The surface covered by this nanobody lay mostly on the loops of an RHS-family protein from Bacillales. It offered proline rings, exposed backbone and a few charged side chains, with a small contribution from neighbouring strands.

Target sequence: MEDFTKEILETKPMNSPLPKKWYDKGGKISIDSDGTWTYTNKSGVSVRYPDGFPDFTPFMHPNVKPVKIEIQSPKNNPKDFENANKEAKLTKDTDPPIIDIRRPPEGYTWHHHQDGKTMMLVDEDIHREFRHIGGQSKVNGKNK

Starting nanobody: EVQLVESGGGLVQAGGSLRLSCVASGITDSLNNAAWYRQPPGNERDWVATIMDDWTDYADSVKGRFTVSRDNAKNTLYLQMNSLEPEDTATYYCWDRKRKIWGQGTLVTVSS

All structures and binding outcomes were computed from models, and none was measured. Residues are numbered sequentially along each chain, without an antibody scheme.

At the start, the binder's CDR2 lay along the target between Thr57 and Pro66, while CDR1 and CDR3 met at target Pro62. From the framework, Trp47 rested on target Thr57 and Pro58, and Glu44 and Asp60 paired with target Lys28 and Arg48, respectively. Each candidate was made from, and compared with, the best nanobody so far, called the reference.

## Candidate 1: two tyrosines

Thr50Tyr/Asp53Tyr replaced a CDR2 threonine that grazed target Thr57 and an aspartate salt-bridged to target Lys65. The prediction was greatly reduced binding. No reliable pose emerged, so crowding and loss of the charge pair were both only possible causes.

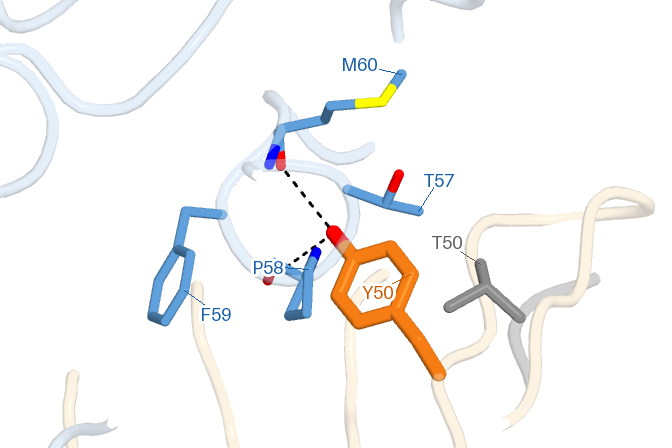
Thr50Tyr is shown with the old side chain in gray, the new one in orange and target residues Thr57 to Met60 in blue. Throughout, dashed lines are the polar contacts of just the one model drawn; the discussion ignores those that don't recur across predictions.

## Candidate 2: leucine at 52

Met52Leu altered a CDR2 side chain lying against target Asn63, Val64 and Lys65. The predicted effect was much weaker binding. The complex could not be modelled confidently; perhaps branched leucine fitted these surroundings less easily than flexible methionine.

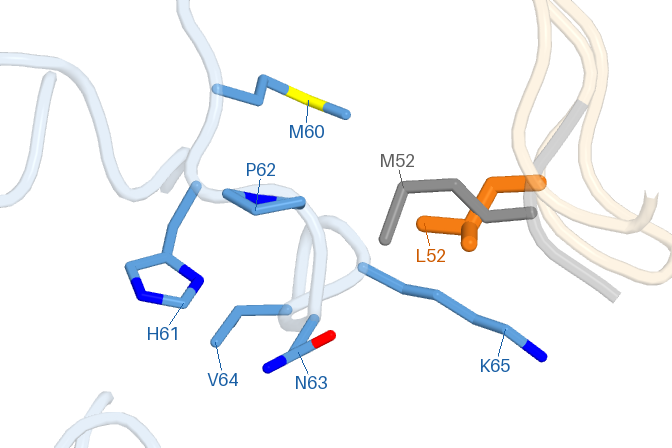
Met52Leu is shown beside target residues Met60 to Lys65.

## Candidate 3: the CDR3 charges

Arg97Gln/Lys98Leu removed two positive charges. The arginine had hydrogen-bonded to the backbone of target Met60 and leaned on Pro62, whereas the lysine had no lasting partner. Compared with the reference, the pair gave far looser predicted binding. No dependable pose remained, plausibly because the arginine's contacts were lost.

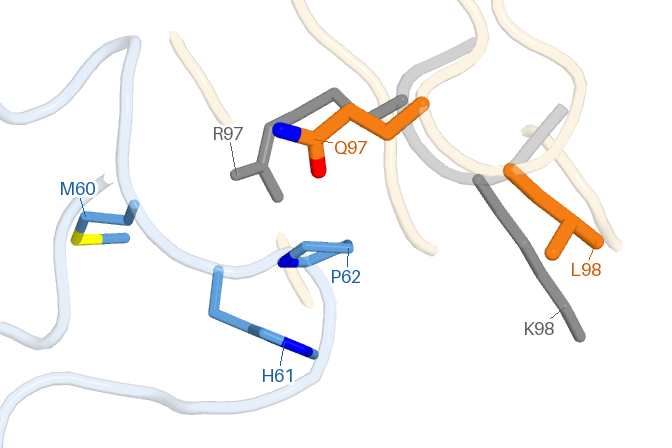
Arg97Gln/Lys98Leu is laid onto the earlier pose near target Met60, His61 and Pro62.

## Candidate 4: CDR1 with CDR2

Asn33Ala/Met52Leu removed a CDR1 asparagine hydrogen-bonded to the backbone of target Pro62, along with the methionine covering target Asn63 to Lys65. Against the reference, modelled binding was far stronger, and both mutations were carried forward.

Ala33 packed against target Pro62, and Leu52 reached that ring while keeping the methionine's partners. Binder Lys98 gained a hydrogen bond to target Asn63, and binder Asp53 lost its salt bridge to target Lys65. Since Met52Leu alone had fared badly, Asn33Ala made the difference in this background, perhaps by leaving room for both residues to settle around the proline. Alanine was not tried alone, so the leucine's share remained unknown.

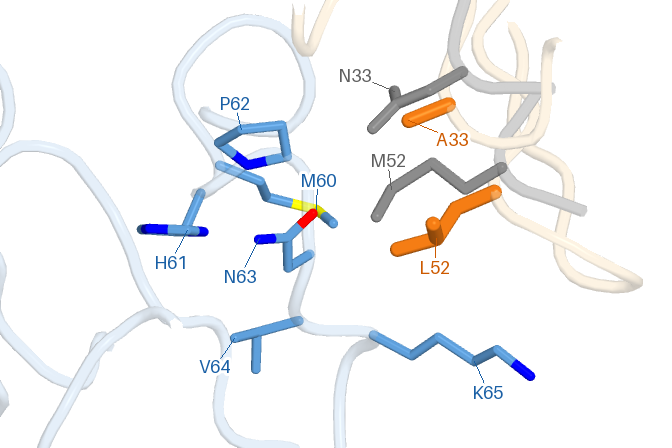
Asn33Ala/Met52Leu is shown against target residues Met60 to Lys65.

## Candidate 5: positions 50 and 54

Thr50Leu/Asp54Thr replaced the threonine brushing target Thr57 and a CDR2 aspartate that, in the new reference, formed a salt bridge with target Lys65. Binding was predicted to fall sharply. The binder had no well-defined placement, and the missing charge was a reasonable suspect.

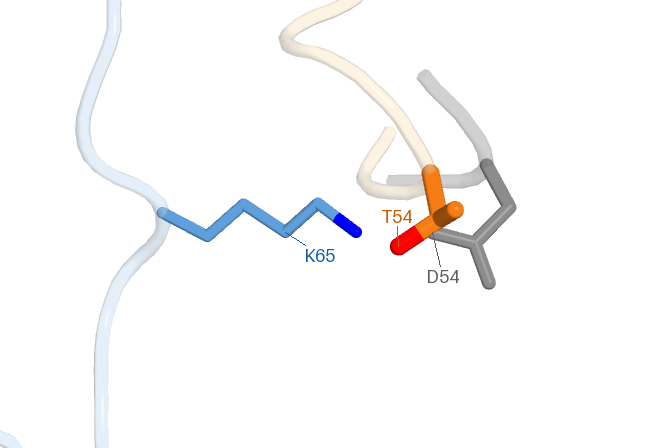
Asp54Thr is overlaid on the earlier pose beside target Lys65.

## Candidate 6: an isomer and an amide

Leu52Ile/Asp53Asn changed the leucine spanning target Pro62 to Lys65 and the aspartate still resting against that lysine. The predicted result was much weaker binding. No trustworthy contacts could be assigned, but either branching nearer the backbone or neutralizing the acid might have disturbed the fit.

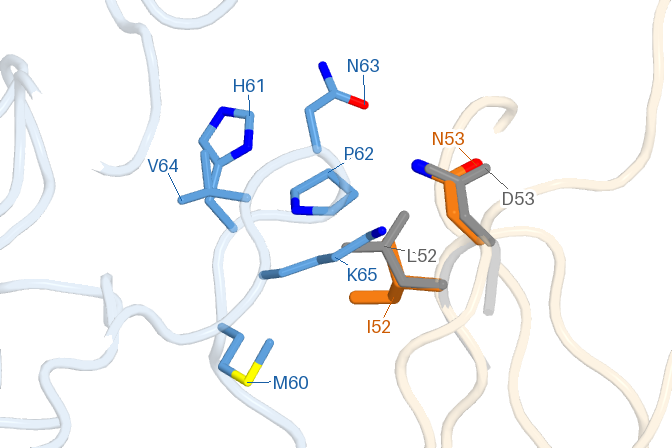
Leu52Ile/Asp53Asn is placed on the earlier pose along target Met60 to Lys65.

## Candidate 7: the adjacent aspartates

Asp53Trp/Asp54Glu enlarged two neighbours of target Lys65, the first packed against it and the second paired with its charge. Relative to the reference, computed binding was far looser. The pose became uncertain even though position 54 stayed acidic, suggesting that the indole's bulk, the lost charge at 53 or the glutamate's length was poorly tolerated.

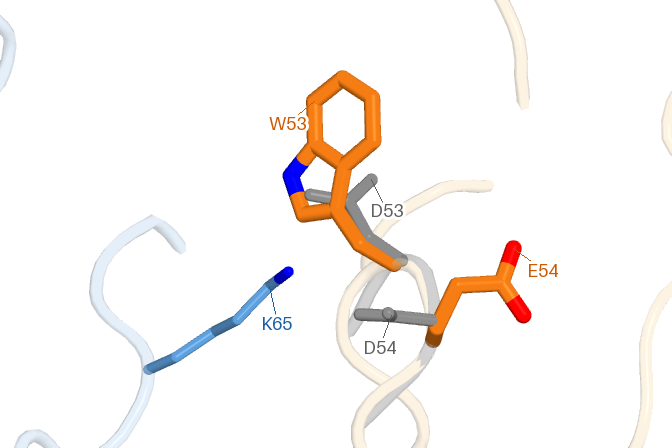
Asp53Trp/Asp54Glu is superimposed on the earlier pose at target Lys65.

## Candidate 8: positions 50 and 52

Thr50Glu/Leu52Met put an acid at the slight contact with target Thr57 and restored methionine where leucine covered target Pro62 to Lys65. Against the reference, predicted binding was much weaker. No convincing arrangement was found. Burying a carboxylate could have been costly, as could surrendering the leucine's contact with the proline.

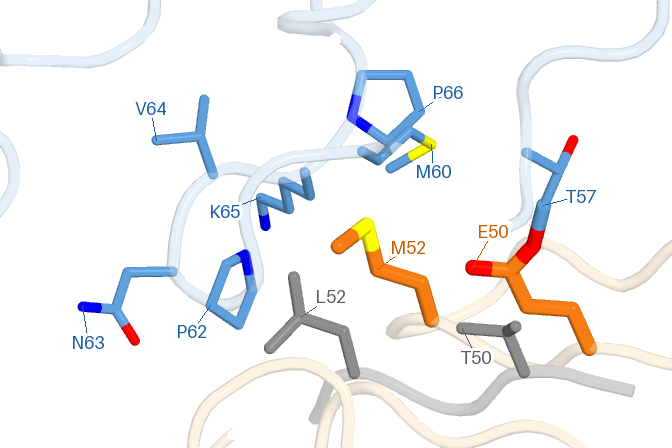
Thr50Glu/Leu52Met is shown with target Thr57, Met60 and Pro62 to Pro66.

## Candidate 9: positions 52 and 54

Leu52Arg/Asp54Leu made the residue lying along target Pro62 to Lys65 positive, and the salt-bridge partner of that lysine nonpolar. A large loss of binding was predicted. With no settled pose to inspect, repulsion from the now unpaired lysine was only a conjecture.

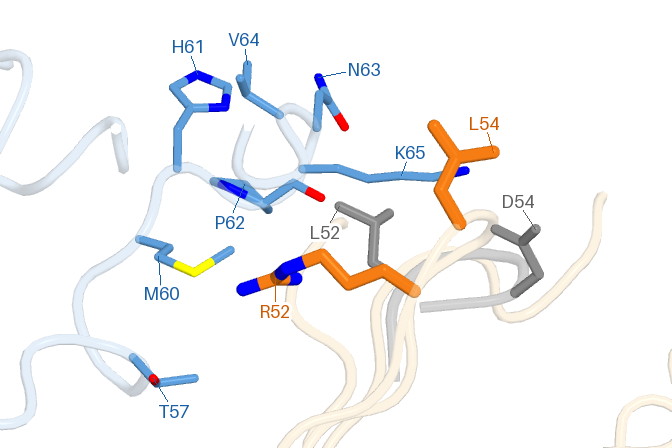
Leu52Arg/Asp54Leu is laid onto the earlier pose by target Thr57 and Met60 to Lys65.

## Candidate 10: leucine at 54

Asp54Leu alone removed the carboxylate paired with target Lys65. The predicted consequence was far weaker binding. The binder could no longer be placed reliably. Because leucine roughly resembles aspartate in shape, the result pointed to a need for the charged group.

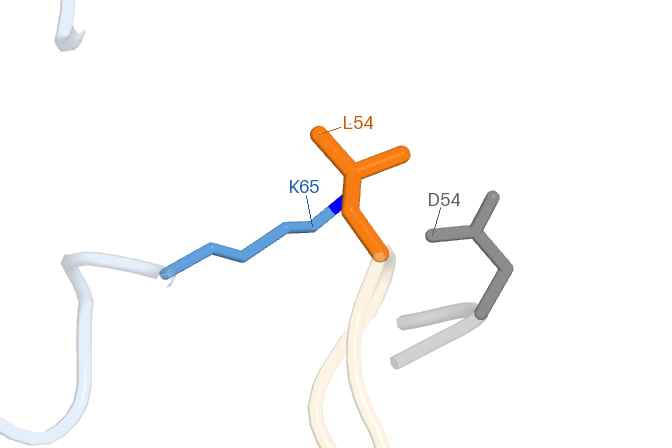
Asp54Leu is overlaid on the earlier pose next to target Lys65.

## Candidate 11: an aromatic exchange

Trp55Tyr exchanged the CDR2 indole that touched target Thr57, Met60, Lys65 and Pro66. Compared with the reference, it produced much looser modelled binding. No clear pose resulted; tyrosine's single ring was probably too small to bridge these residues.

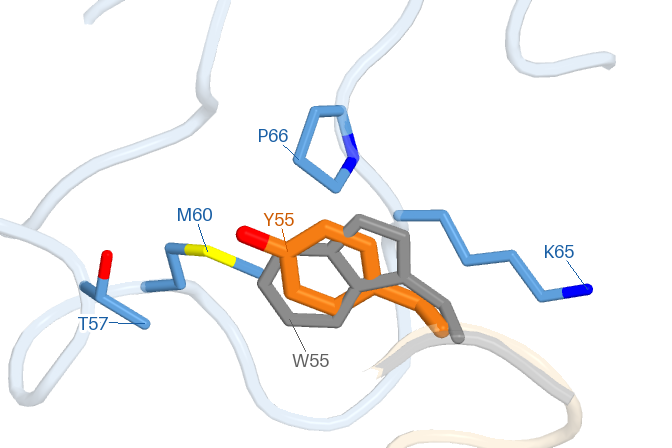
Trp55Tyr is placed on the earlier pose among target Thr57, Met60, Lys65 and Pro66.

## Candidate 12: tyrosine at 54

Asp54Tyr substituted a phenol for the acid bridging to target Lys65. Against the reference, expected binding was far weaker. The interface was left undefined, consistent with a ring and a neutral hydroxyl being poor substitutes for an ion pair.

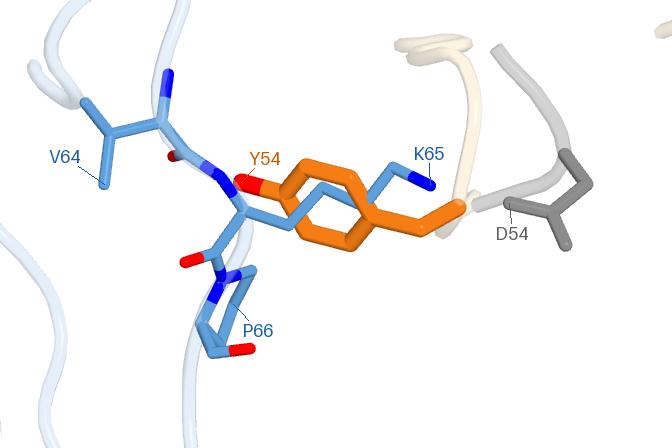
Asp54Tyr is superimposed on the earlier pose near target Val64, Lys65 and Pro66.

## Candidate 13: threonine at 33

Ala33Thr added a hydroxyl and a methyl group to the side chain resting on target Pro62. The prediction was enhanced binding, and this candidate became the reference.

Thr33 kept the packing and also hydrogen-bonded to the proline's backbone. Binder Arg97 gained a hydrogen bond to the same residue's backbone, while binder Lys98 lost its bond to target Asn63. Threonine apparently combined the polar contact of the original asparagine with a compactness nearer that of alanine.

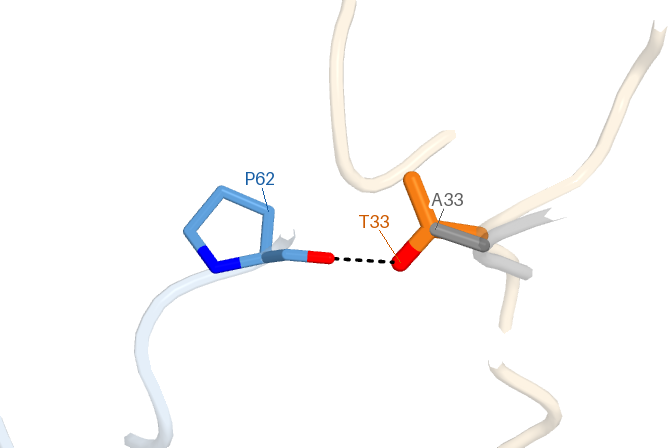
Ala33Thr is shown beside target Pro62.

## Candidate 14: positions 33 and 57

Thr33Ile/Asp57Ala removed the hydroxyl bonded to target Pro62 and a CDR2 aspartate that packed and hydrogen-bonded with target Thr57, close to the like charge of target Asp55. Binding was expected to become much weaker. No firm pose was obtained. Lost hydrogen bonds or isoleucine's bulk may have outweighed any relief from repulsion.

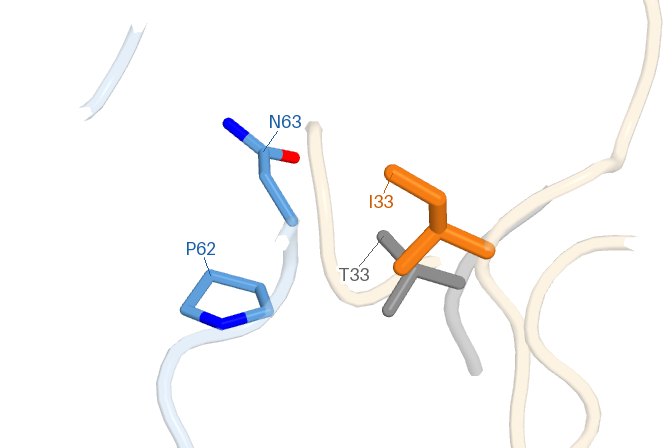
Thr33Ile is shown with target Pro62 and Asn63.

## Candidate 15: positions 55 and 97

Trp55Asp/Arg97Asn replaced the indole spanning target Thr57, Met60, Lys65 and Pro66, and the arginine bonded to the target backbone at Met60 and Pro62. Relative to the reference, predicted binding was far looser. The model gave no assured placement, presumably because the short replacements lacked the surface and reach of the originals.

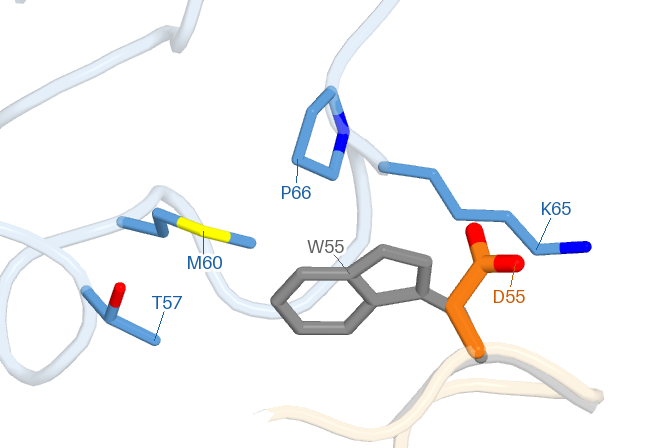
Trp55Asp is laid onto the earlier pose among target Thr57, Met60, Lys65 and Pro66.

## Candidate 16: arginine at 53

Asp53Arg reversed the charge of a residue packed against target Lys65. Against the reference, computed binding was much weaker. The new contacts could not be established, but a long cation beside the lysine could have brought both repulsion and crowding.

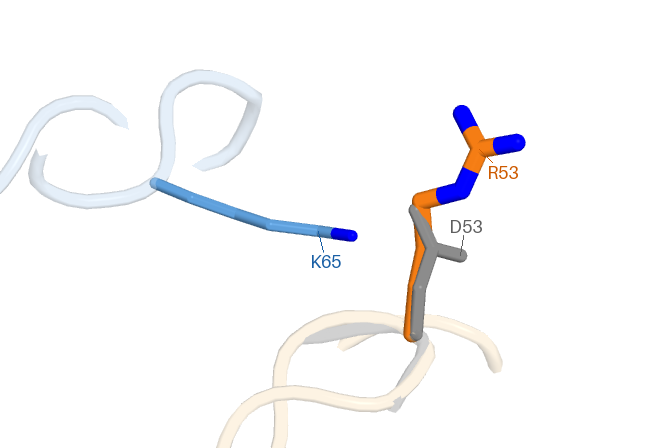
Asp53Arg is overlaid on the earlier pose beside target Lys65.

## What the predictions favored

The best design was candidate 13, which differed from the start by Asn33Thr/Met52Leu. Its interface was modelled with confidence, and its predicted binding was far stronger than that of the starting nanobody.

Final sequence: EVQLVESGGGLVQAGGSLRLSCVASGITDSLNTAAWYRQPPGNERDWVATILDDWTDYADSVKGRFTVSRDNAKNTLYLQMNSLEPEDTATYYCWDRKRKIWGQGTLVTVSS

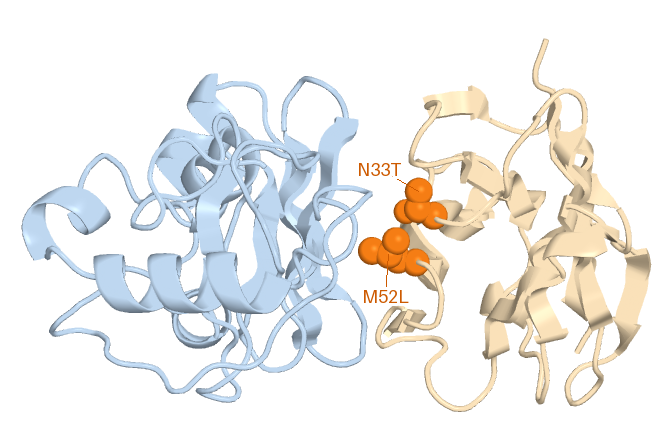
The whole final complex is shown with the target in pale blue, the binder in pale orange and the Asn33Thr/Met52Leu side chains as orange spheres.

Around target Pro62, the predictions favored close packing combined with hydrogen bonds to the backbone. The binder supplied these through a compact hydroxyl-bearing residue at 33, leucine at 52 and a long donor, arginine, at 97. Leucine fared well only alongside alanine or threonine at 33, so these positions were best considered together.

Near target Lys65, single mutations supported keeping the binder's aspartates at 53 and 54 and its broad tryptophan at 55. Binder Trp47 and Asp57 against target Thr57, and binder Asp60 against target Arg48, completed the interface, although none was tested individually.

The predictions disfavored a neutral residue at binder position 54, a positive one at 53 and a smaller ring at 55. Larger residues at 50 and shorter ones at 97 also appeared only in poorly ranked designs, but always with a second mutation, which made the case for avoiding them less certain.